# Tuning a helical minibinder against a Bacteroidota sigma factor sensor

The starting design was a 71-residue minibinder whose two helices, joined by a short loop, lay against the helices of its target, a sensor of an ECF-type sigma factor from Bacteroidota. All structures here were predicted, and the binding outcomes were computed from their interfaces rather than measured.

Target: MKKLVFTLLIVLTCLSGFSQRKEYHEKIMALKTAFFTQELSLTPEEAEKFWPIYNAFENDFLREKRHQLRAIRIKLKNNFASISDAEAIKYLDDIYQIEESILTERKKMLTDLSKVISPKKVLLLSKLEEDFNRKLLDDYRKQKSHD

Starting binder: SEEEEEEKIREELIKILTKILKKLIKSYNELEVIEDYVGDDGELLKEVEKMIKKPQAAISIVLSILEYLLD

Predicted starting complex, target first:
């Protein structure tokens, strides 16, 4: 009886975790949209063209590739002492192919964005991504210290 | 009764630890989402990885205590 309650608690918490992750991701995307629109001084017309291009790369492509890299990183952290040289070569190939695909798609995104906003605004984008990521982490730390 | 009071305290501890567990799991899940955003930035990724270890360790401890109290 008590072990069943404990098991059910864990299962229910895990199931609600998927909903929490999606909700939190959407919250972050709204914050990012507001931050980038402000810092790039995007007009409504520019924003309408910018965000579909940026989100197609960031949300659809890059997020999937980051998941793949994290999975490899976790496997290596857990199994590094036991992998063979042949397995290490395969991991290196997998990592390089993922990184090459990210670079290729990022270049395409930046090229497409340069057609719809000024290249000077596109140049600022990588700085703003770093600024936003730092702010996101700092805001998370502040929220948890107040909780 | 002493036995009734002891059981009441145990149930209160279980409730408190369950709330803490839910908050820790929420924090862990939020950090995993943040990790997706900072995954290319090695400096920020290392910071997030350090932050994730704390709720992971705390979750393990809280689960052990809950299992003891429910046994």
């Amino acid at each position: 009886m008590k072990k069943l309650v404990f098991t059910l608690l864990i299962v229910l918490t895990c199931l609600s975790g998927f909903s929490q992750r999606k909700e939190y991701h959407e919250k972050i995307m709204a914050l990012k949209t507001a931050f980038f629109t402000q810092e790039l001084s995007l007009t409504p017309e520019e924003a309408e063209k910018f965000w579909p291009i940026y989100n197609a790369f960031e949300n659809d492509f890059l997020r999937e590739k980051r998941h793949q890299l994290r999975a490899i990183r976790i496997k290596l952290k857990n199994n590094f002492a036991s992998i063979s040289d042949a397995e290490a070569i395969k991991y290196l190939d997998d990592i390089y192919q993922i990184e090459e695909s990210i670079l290729t798609e990022r270049k395409k995104m930046l090229t497409d964005l340069s057609k719809v906003i000024s290249p000077k605004k596109v140049l600022l984008l990588s700085k703003l991504e770093e600024d936003f990521n730092r702010k996101l982490l700092d805001d998370y730390r502040k929220q948890k210290s107040h909780d | 009764s002493e036995e009734e009071e002891e059981e009441k305290i145990r149930e209160e501890l279980i409730k408190i630890l369950t709330k803490i567990l839910k908050k820790l799991i929420k924090s862990y899940n939020e950090l995993e989402v943040i990790e997706d955003y900072v995954g290319d930035d090695g400096e920020l990724l290392k910071e997030v990885e350090k932050m994730i270890k704390k709720p992971q360790a705390a979750i393990s401890i809280v689960l052990s205590i809950l299992e003891y109290l429910l046994d």

At the centre, binder Val33, Ile34 and Tyr37 met a surface that included target Tyr24, His25, Ile28, Leu136 and Tyr140. Around them, acidic binder residues paired with target arginines and a lysine. Farther along, binder Leu63, Leu66 and Leu70 gathered around target Phe6.

Each variant added mutations to the reference, the best binder so far, which was initially the starting design.

## The charged rim and the target's N-terminal helix

The first variant combined Glu35→Lys, Asp40→Ser and Glu67→Arg. Glu35 had formed salt bridges with target Arg70 and Arg73, and Asp40 with target Arg66 and Arg106, while Glu67 grazed target Lys3. The prediction hardly moved. Lys35 only brushed target Arg70, Ser40 hydrogen-bonded to target Arg66, and Arg67 lay against target Phe6. The lost salt bridges were apparently dispensable or compensated for.

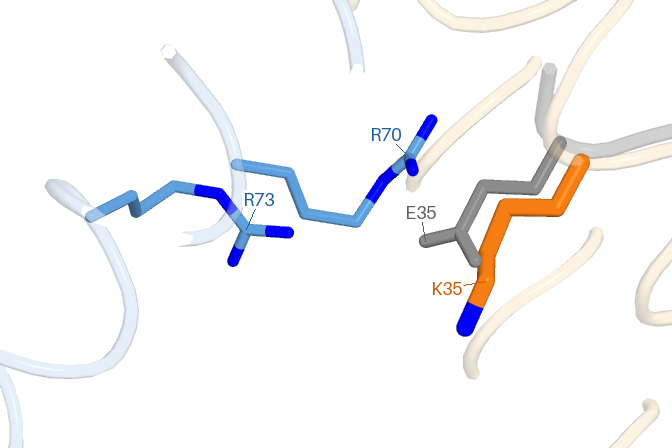
Glu35→Lys beside target Arg70 and Arg73, with the old side chain in gray, the new one in orange and target residues in blue. Throughout, dashed lines are the polar contacts of just the one model drawn; a bond that most other predictions lack is treated as absent in the text.

Next came Lys22→Tyr, Asp41→Lys and Leu66→Ser. Lys22 had skimmed target Thr13, Asp41 had no regular partner, and Leu66 rested on target Phe6. This was a far poorer predicted binder, with no reliable placement on the target. Losing hydrophobic cover at position 66 was one plausible cause.

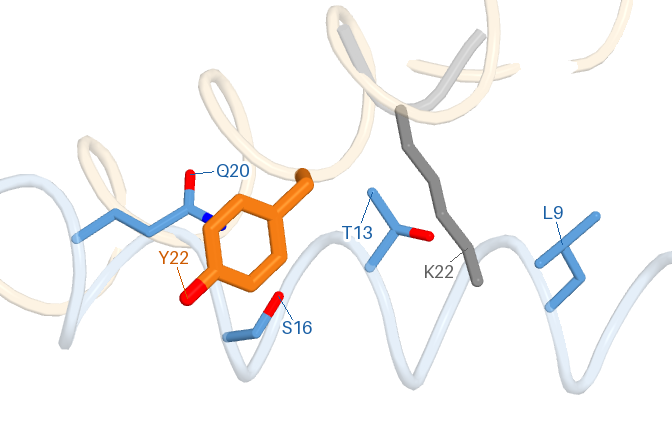
Lys22→Tyr, overlaid on the reference pose, near target Leu9, Thr13, Ser16 and Gln20.

Leu45→Ile and Glu49→Arg altered a packing contact and a salt bridge with target Arg73, while Leu63→Ile altered a contact with target Phe6. The variant came out about level. Ile45 lost steady contact, Ile63 kept only a light one, and Arg49 lay against target Arg73 despite their like charges, suggesting that this edge contributed little.

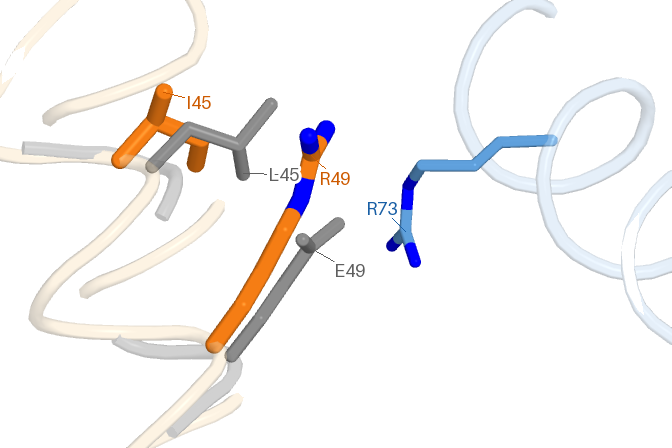
Glu49→Arg and Leu45→Ile around target Arg73.

## The central patch and its flanks

Glu32→Leu, Ile34→Tyr and Asp36→Leu came together. Glu32 had paired with target Arg21, and Ile34 sat among target Tyr24, Leu136 and Tyr140. Asp36 had salt bridges to target Arg63 and Arg70 and hydrogen bonds to target Arg66 and His67. The variant fell behind in the prediction. Leu32 made a backbone hydrogen bond with target Arg70, Tyr34 lacked the contact with target Tyr24, and Leu36 offered only packing. The lost polar network or the bulkier ring may have been responsible.

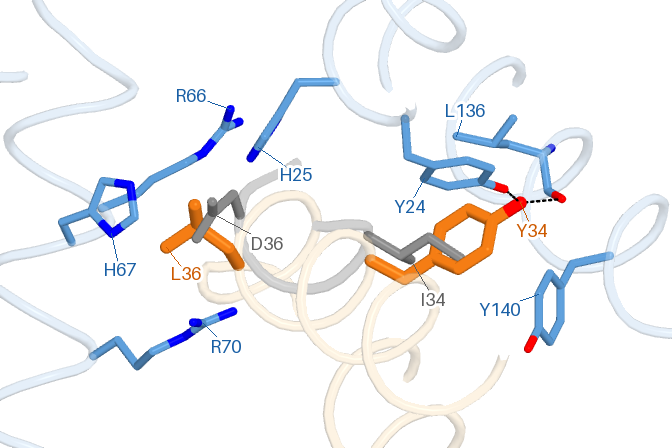
Asp36→Leu and Ile34→Tyr among target Tyr24, Arg66, His67, Arg70, Leu136 and Tyr140.

Another variant carried Glu30→Lys, Glu32→Lys and Leu45→Met. Glu30 had lain on target Tyr24 and Tyr140 while pairing with target Lys144; Glu32 and Leu45 met target Arg21 and Arg73, respectively. It came out far behind, and no trustworthy complex emerged. Placing two lysines opposite positive target residues probably turned attraction into repulsion.

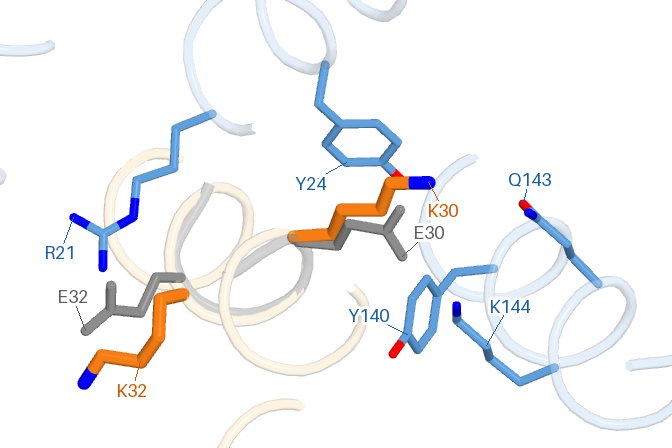
Glu30→Lys and Glu32→Lys, overlaid on the reference pose, near target Arg21, Tyr24, Tyr140 and Lys144.

Lys26→Asp, Val33→His and Leu70→Ala followed. Lys26 had grazed target Gln20, Val33 nestled against target Arg21, Tyr24 and His25, and Leu70 touched target Phe6. The result was a much poorer predicted binder whose position was uncertain. Histidine may have been too large and polar for the valine's niche, though its effect was not isolated.

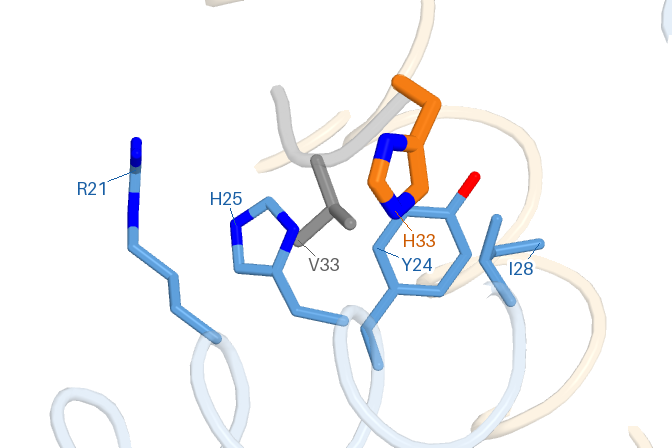
Val33→His among target Arg21, Tyr24, His25 and Ile28.

Thr18→Phe, Ile34→Phe and Leu70→Trp put aromatic rings at positions that had touched target Leu9, the patch around target Tyr24, and target Phe6, respectively. The prediction placed this variant far behind, without a dependable binding mode. Both rings tried at position 34 had now accompanied losses, hinting that the site suited the smaller, branched isoleucine.

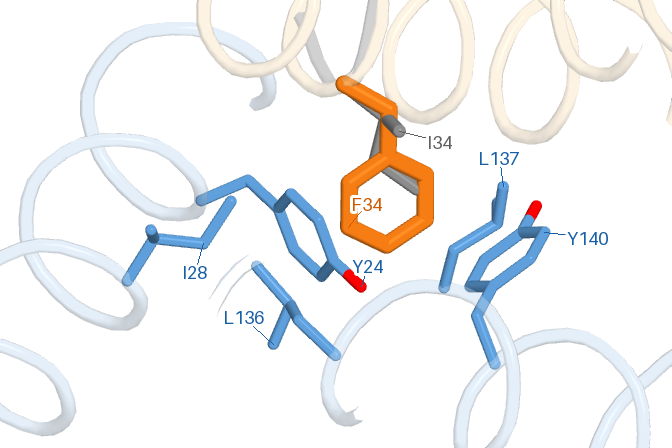
Ile34→Phe among target Tyr24, Ile28, Leu136, Leu137 and Tyr140.

The next set was Leu21→Phe, Ile25→Asn and Tyr37→Phe. Leu21 had lacked steady contact, and Ile25 touched target Thr13. Tyr37 lay against target His25, Ile28 and Met29, hydrogen-bonding to the histidine. This was a better predicted binder and became the reference. Phe21 reached target Leu9 and Thr13, and Asn25 stayed on that threonine. Phe37 gave up the bond to the histidine but kept its packing and a backbone hydrogen bond with target Asn133, and added target Leu136. Broader hydrophobic contact probably helped, although no single mutation could be credited.

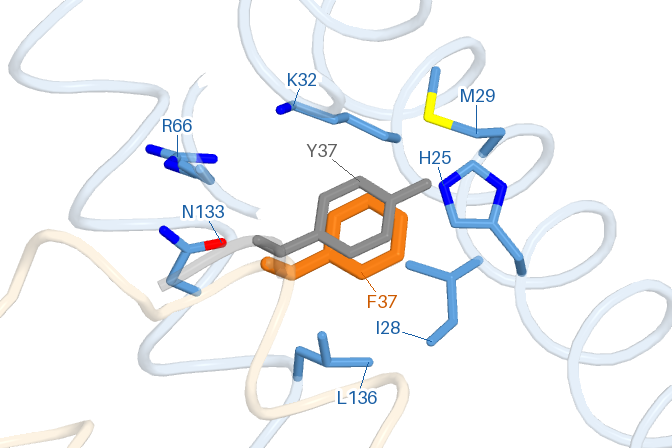
Tyr37→Phe among target His25, Ile28, Met29, Asn133 and Leu136.

## Around target Gln20 and Arg21

Asn25→Asp, Asn29→Asp and Leu70→Gln were made on this new reference. Asn25 had touched target Thr13, Asn29 hydrogen-bonded to target Gln20 and Arg21, and Leu70 covered target Val5 and Phe6. The variant came out behind. Asp29 gained a salt bridge with target Arg21, but Asp25 and Gln70 made only glancing contacts, and binder Phe21 left target Leu9. Looser packing seemingly outweighed the new charge pair.

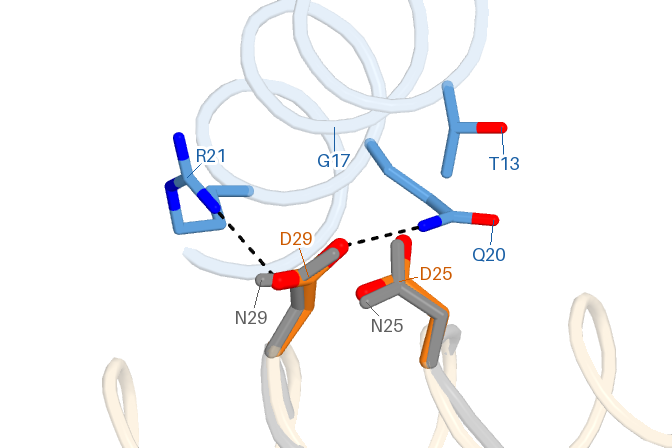
Asn29→Asp and Asn25→Asp beside target Thr13, Gly17, Gln20 and Arg21.

Asn29→Lys replaced the same hydrogen-bonding residue, this time with Leu63→Lys and Asp71→Met. In the reference, Leu63 rested on target Ile10 and Asp71 had no steady partner. A poorer predicted binder resulted. Lys63 moved to target Phe6, Met71 brushed target Lys2, and Lys29 lay against target Gly17 and Arg21 without hydrogen bonds. Both replacements of Asn29 were consistent with a preference for its neutral amide.

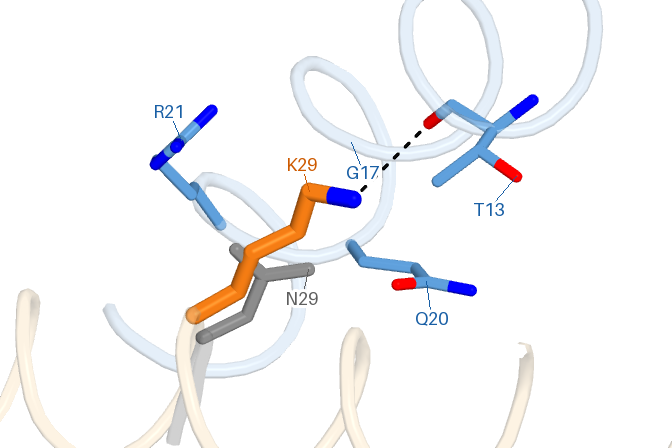
Asn29→Lys beside target Thr13, Gly17, Gln20 and Arg21.

## Around target Asn133 and Leu137

Asp40→Gln, Leu44→Tyr and Val48→Tyr changed the binder's loop and second helix. Asp40 had paired with target Arg66 and Arg106, Leu44 lay on target Asn133 and Arg134, and Val48 on target Leu137. This variant trailed far behind in the prediction and could not be placed with confidence. Since serine had been tolerated at position 40, crowding by the tyrosines seemed the likelier cause.

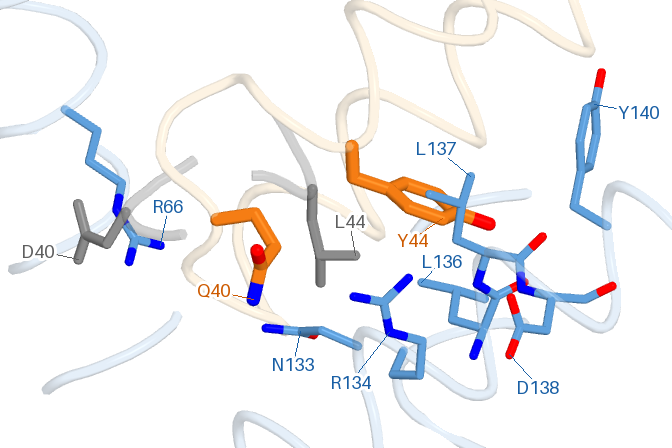
Asp40→Gln and Leu44→Tyr, overlaid on the reference pose, near target Arg66, Asn133, Arg134 and Leu137.

Phe37→His, Leu44→Lys and Leu66→Asn made hydrophobic positions polar. Phe37 had contacted target His25, Ile28, Met29 and Leu136, Leu44 met target Asn133 and Arg134, and Leu66 skimmed target Phe6 and Leu9. The combination was a poorer predicted binder. His37 hydrogen-bonded to target His25 but lost target Met29 and Leu136, Lys44 brought positive charge near target Arg134, and Asn66 settled on target Phe6. Reduced central packing and charge repulsion could both have contributed.

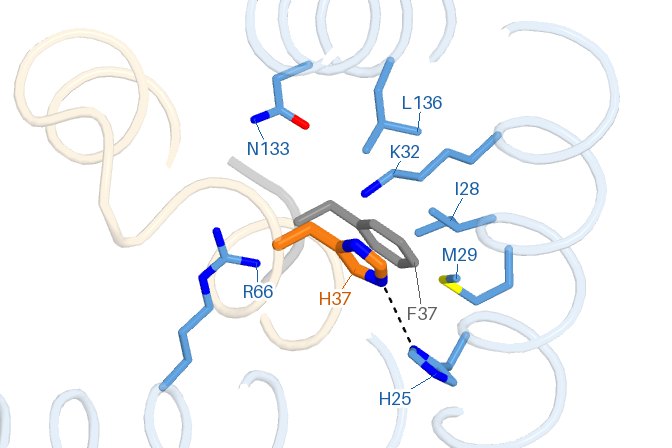
Phe37→His among target His25, Ile28, Met29, Arg66, Asn133 and Leu136.

## The target's Phe6 patch and C-terminal charges

Lys26→Arg, Glu47→Asp and Leu70→Asn were tested together. Lys26 had grazed target Gln20, Glu47 paired with target Arg134 and Arg141 while touching target Leu137, and Leu70 covered target Val5 and Phe6. Predicted binding was essentially unchanged. Arg26 leaned on target Gln20, Asp47 retained only target Arg141, and Asn70 met target Lys2 and Phe6. Salt bridges regained from binder Glu35 and Glu49 to target Arg73 may have offset the losses.

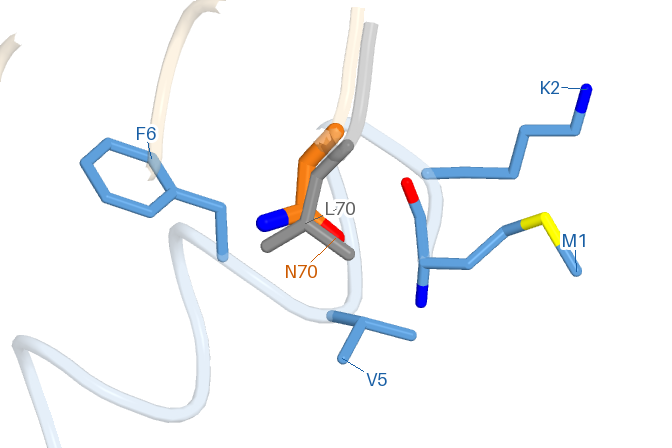
Leu70→Asn beside target Met1, Lys2, Val5 and Phe6.

Then came Ser27→Asp, Leu63→Lys and Leu70→Tyr. Ser27 had hydrogen bonds with target Tyr140 and Lys144, Leu63 touched target Ile10, and Leu70 lay on target Val5 and Phe6. The variant came out ahead in the prediction and was carried forward as the reference. Asp27 formed a salt bridge with target Lys144, Lys63 stayed on target Ile10, and Tyr70 spanned target Lys2, Val5 and Phe6. The added charge pair and broader ring were plausible contributors; Lys63, also present in an earlier losing variant, had an unclear role.

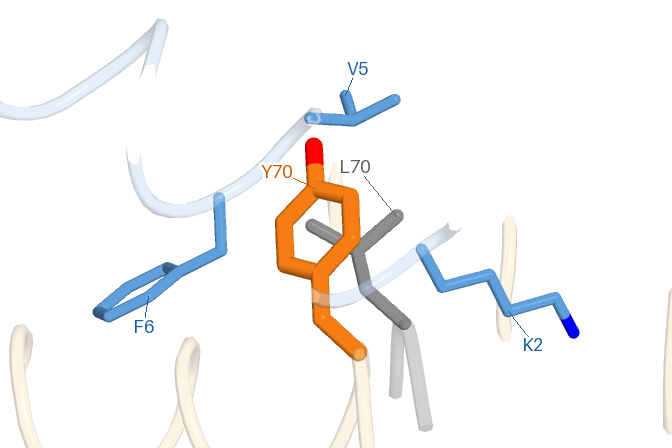
Leu70→Tyr beside target Lys2, Val5 and Phe6.

## The binder's loop and the interface margins

Ile9→Glu, Glu35→Arg and Asp41→Gln were added to that reference. Ile9 had no regular target contact, Glu35 paired with target Arg70, and Asp41 grazed target Glu130. The prediction was roughly a tie. Glu9 remained unengaged and Arg35 faced the like charge of target Arg70, while Gln41 touched target Glu130 and hydrogen-bonded to target Asn133. These changes may have been minor or offsetting.

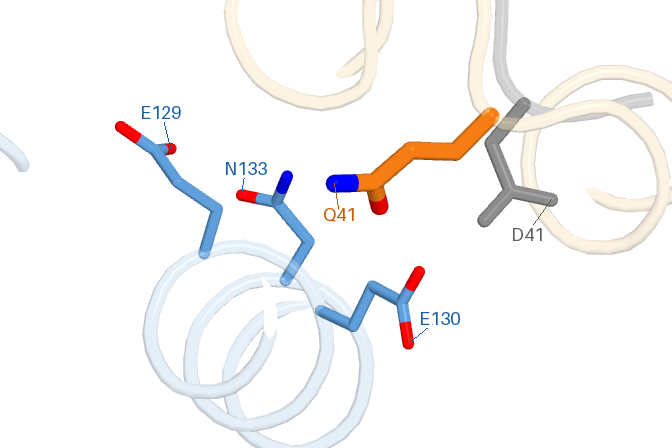
Asp41→Gln near target Glu129, Glu130 and Asn133.

Glu35→Arg again replaced the partner of target Arg70, now with Glu3→Leu and Glu5→Pro at positions lacking steady contact. This variant also finished about level. Leu3 and Pro5 found no partner, and Arg35 again sat near the target arginine. With no Gln41 to compensate, the result suggested that the Glu35 salt bridge mattered little.

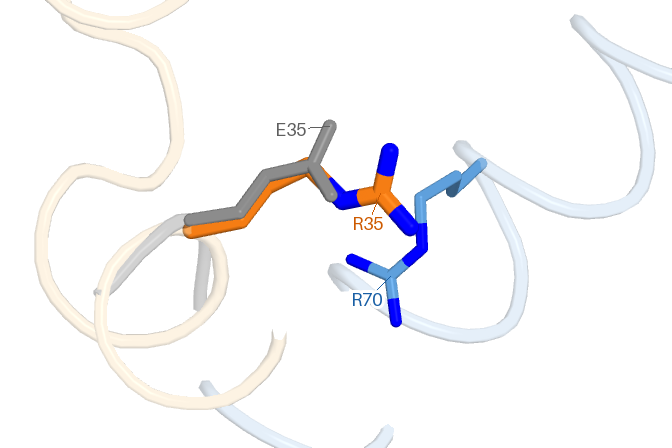
Glu35→Arg beside target Arg70.

Tyr28→Leu was combined with Glu35→Arg and Asp41→Gln. Tyr28 had no steady partner, while the two acids had met target Arg70 and, faintly, target Glu130. The variant was neither a clearly better nor a clearly poorer predicted binder. Leu28 stayed unengaged, Arg35 lay against target Arg70, and Gln41 again hydrogen-bonded to target Asn133. That extra bond apparently offered little, perhaps because exposed polar groups can bond to water instead.

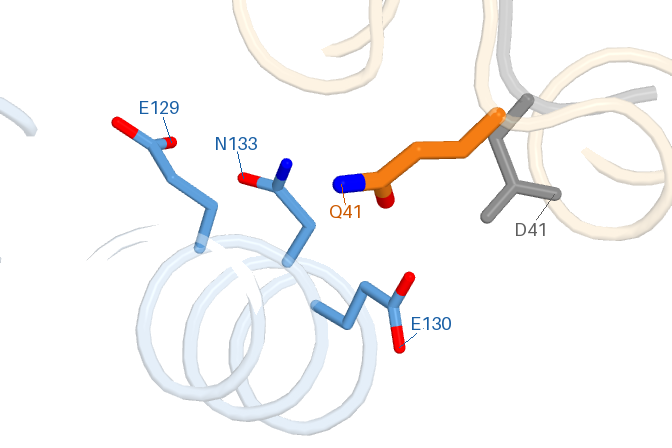
Asp41→Gln with target Glu129, Glu130 and Asn133.

Glu7→Gln and Glu32→Ile replaced the salt-bridge partners of target Lys2 and Arg21, while Leu44→Gln changed a contact with target Asn133 and Arg134. Little changed in the prediction. Gln7 lost its partner, Ile32 rested on target Arg21, and Gln44 touched target Asn133 and Leu137. Packing may have substituted for charge at position 32, and glutamine was perhaps close enough to leucine in size.

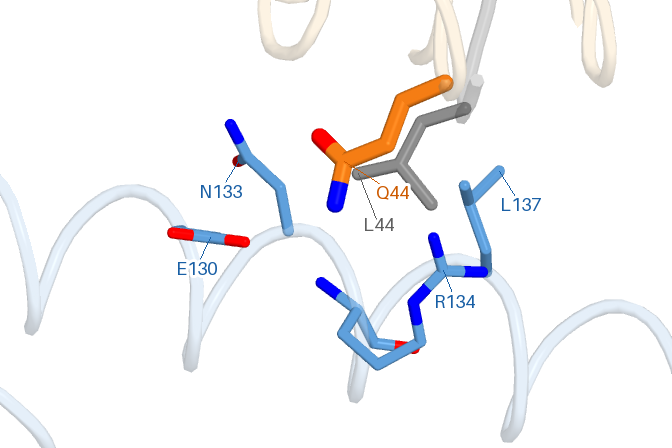
Leu44→Gln among target Glu130, Asn133, Arg134 and Leu137.

Arg10→Glu, Leu44→Gly and Lys63→Phe formed another variant. Arg10 had been near the like charge of target Lys2, Leu44 lay on target Asn133 and Arg134, and Lys63 on target Ile10. It was a far poorer predicted binder, with no reliable complex to inspect. Glycine removes side-chain packing and tends to destabilize helices, making it a reasonable but unproven suspect.

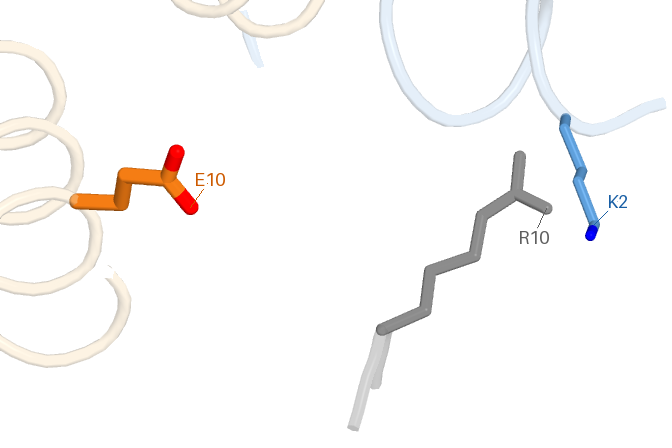
Arg10→Glu, overlaid on the reference pose, near target Lys2.

## The interface as a whole

The best design carried Leu21→Phe, Ile25→Asn and Tyr37→Phe, followed by Ser27→Asp, Leu63→Lys and Leu70→Tyr. It was a far better predicted binder than the start, with a confidently modelled interface.

Final binder: SEEEEEEKIREELIKILTKIFKKLNKDYNELEVIEDFVGDDGELLKEVEKMIKKPQAAISIVKSILEYLYD

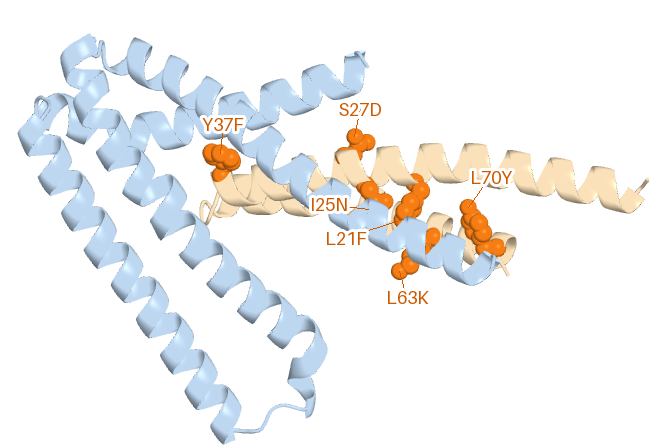
The final complex, with the target in pale blue, the binder in pale orange and side chains that differ from the start as orange spheres.

Because mutations came in groups, the preferences of individual positions remained inferences. The predictions favored a hydrophobic centre on the binder, with compact Val33 and Ile34 beside a nonpolar ring at 37, supported by a medium-sized residue at 44 and valine at 48. Along the target's N-terminal helix, they favored binder Phe21 and Tyr70, with Leu66 retained. Among polar binder residues, they favored acids at 27 and 30 facing target Lys144, Asp36 facing target His67 and Arg70, and neutral Asn29 beside target Gln20 and Arg21.

Binder positions 35 and 49 tolerated even charge reversal. The predictions disfavored variants with rings at 33, 34, 44 or 48, lysines at 30 and 32, a charge at 29, leucine at 36, histidine at 37, or glycine or lysine at 44.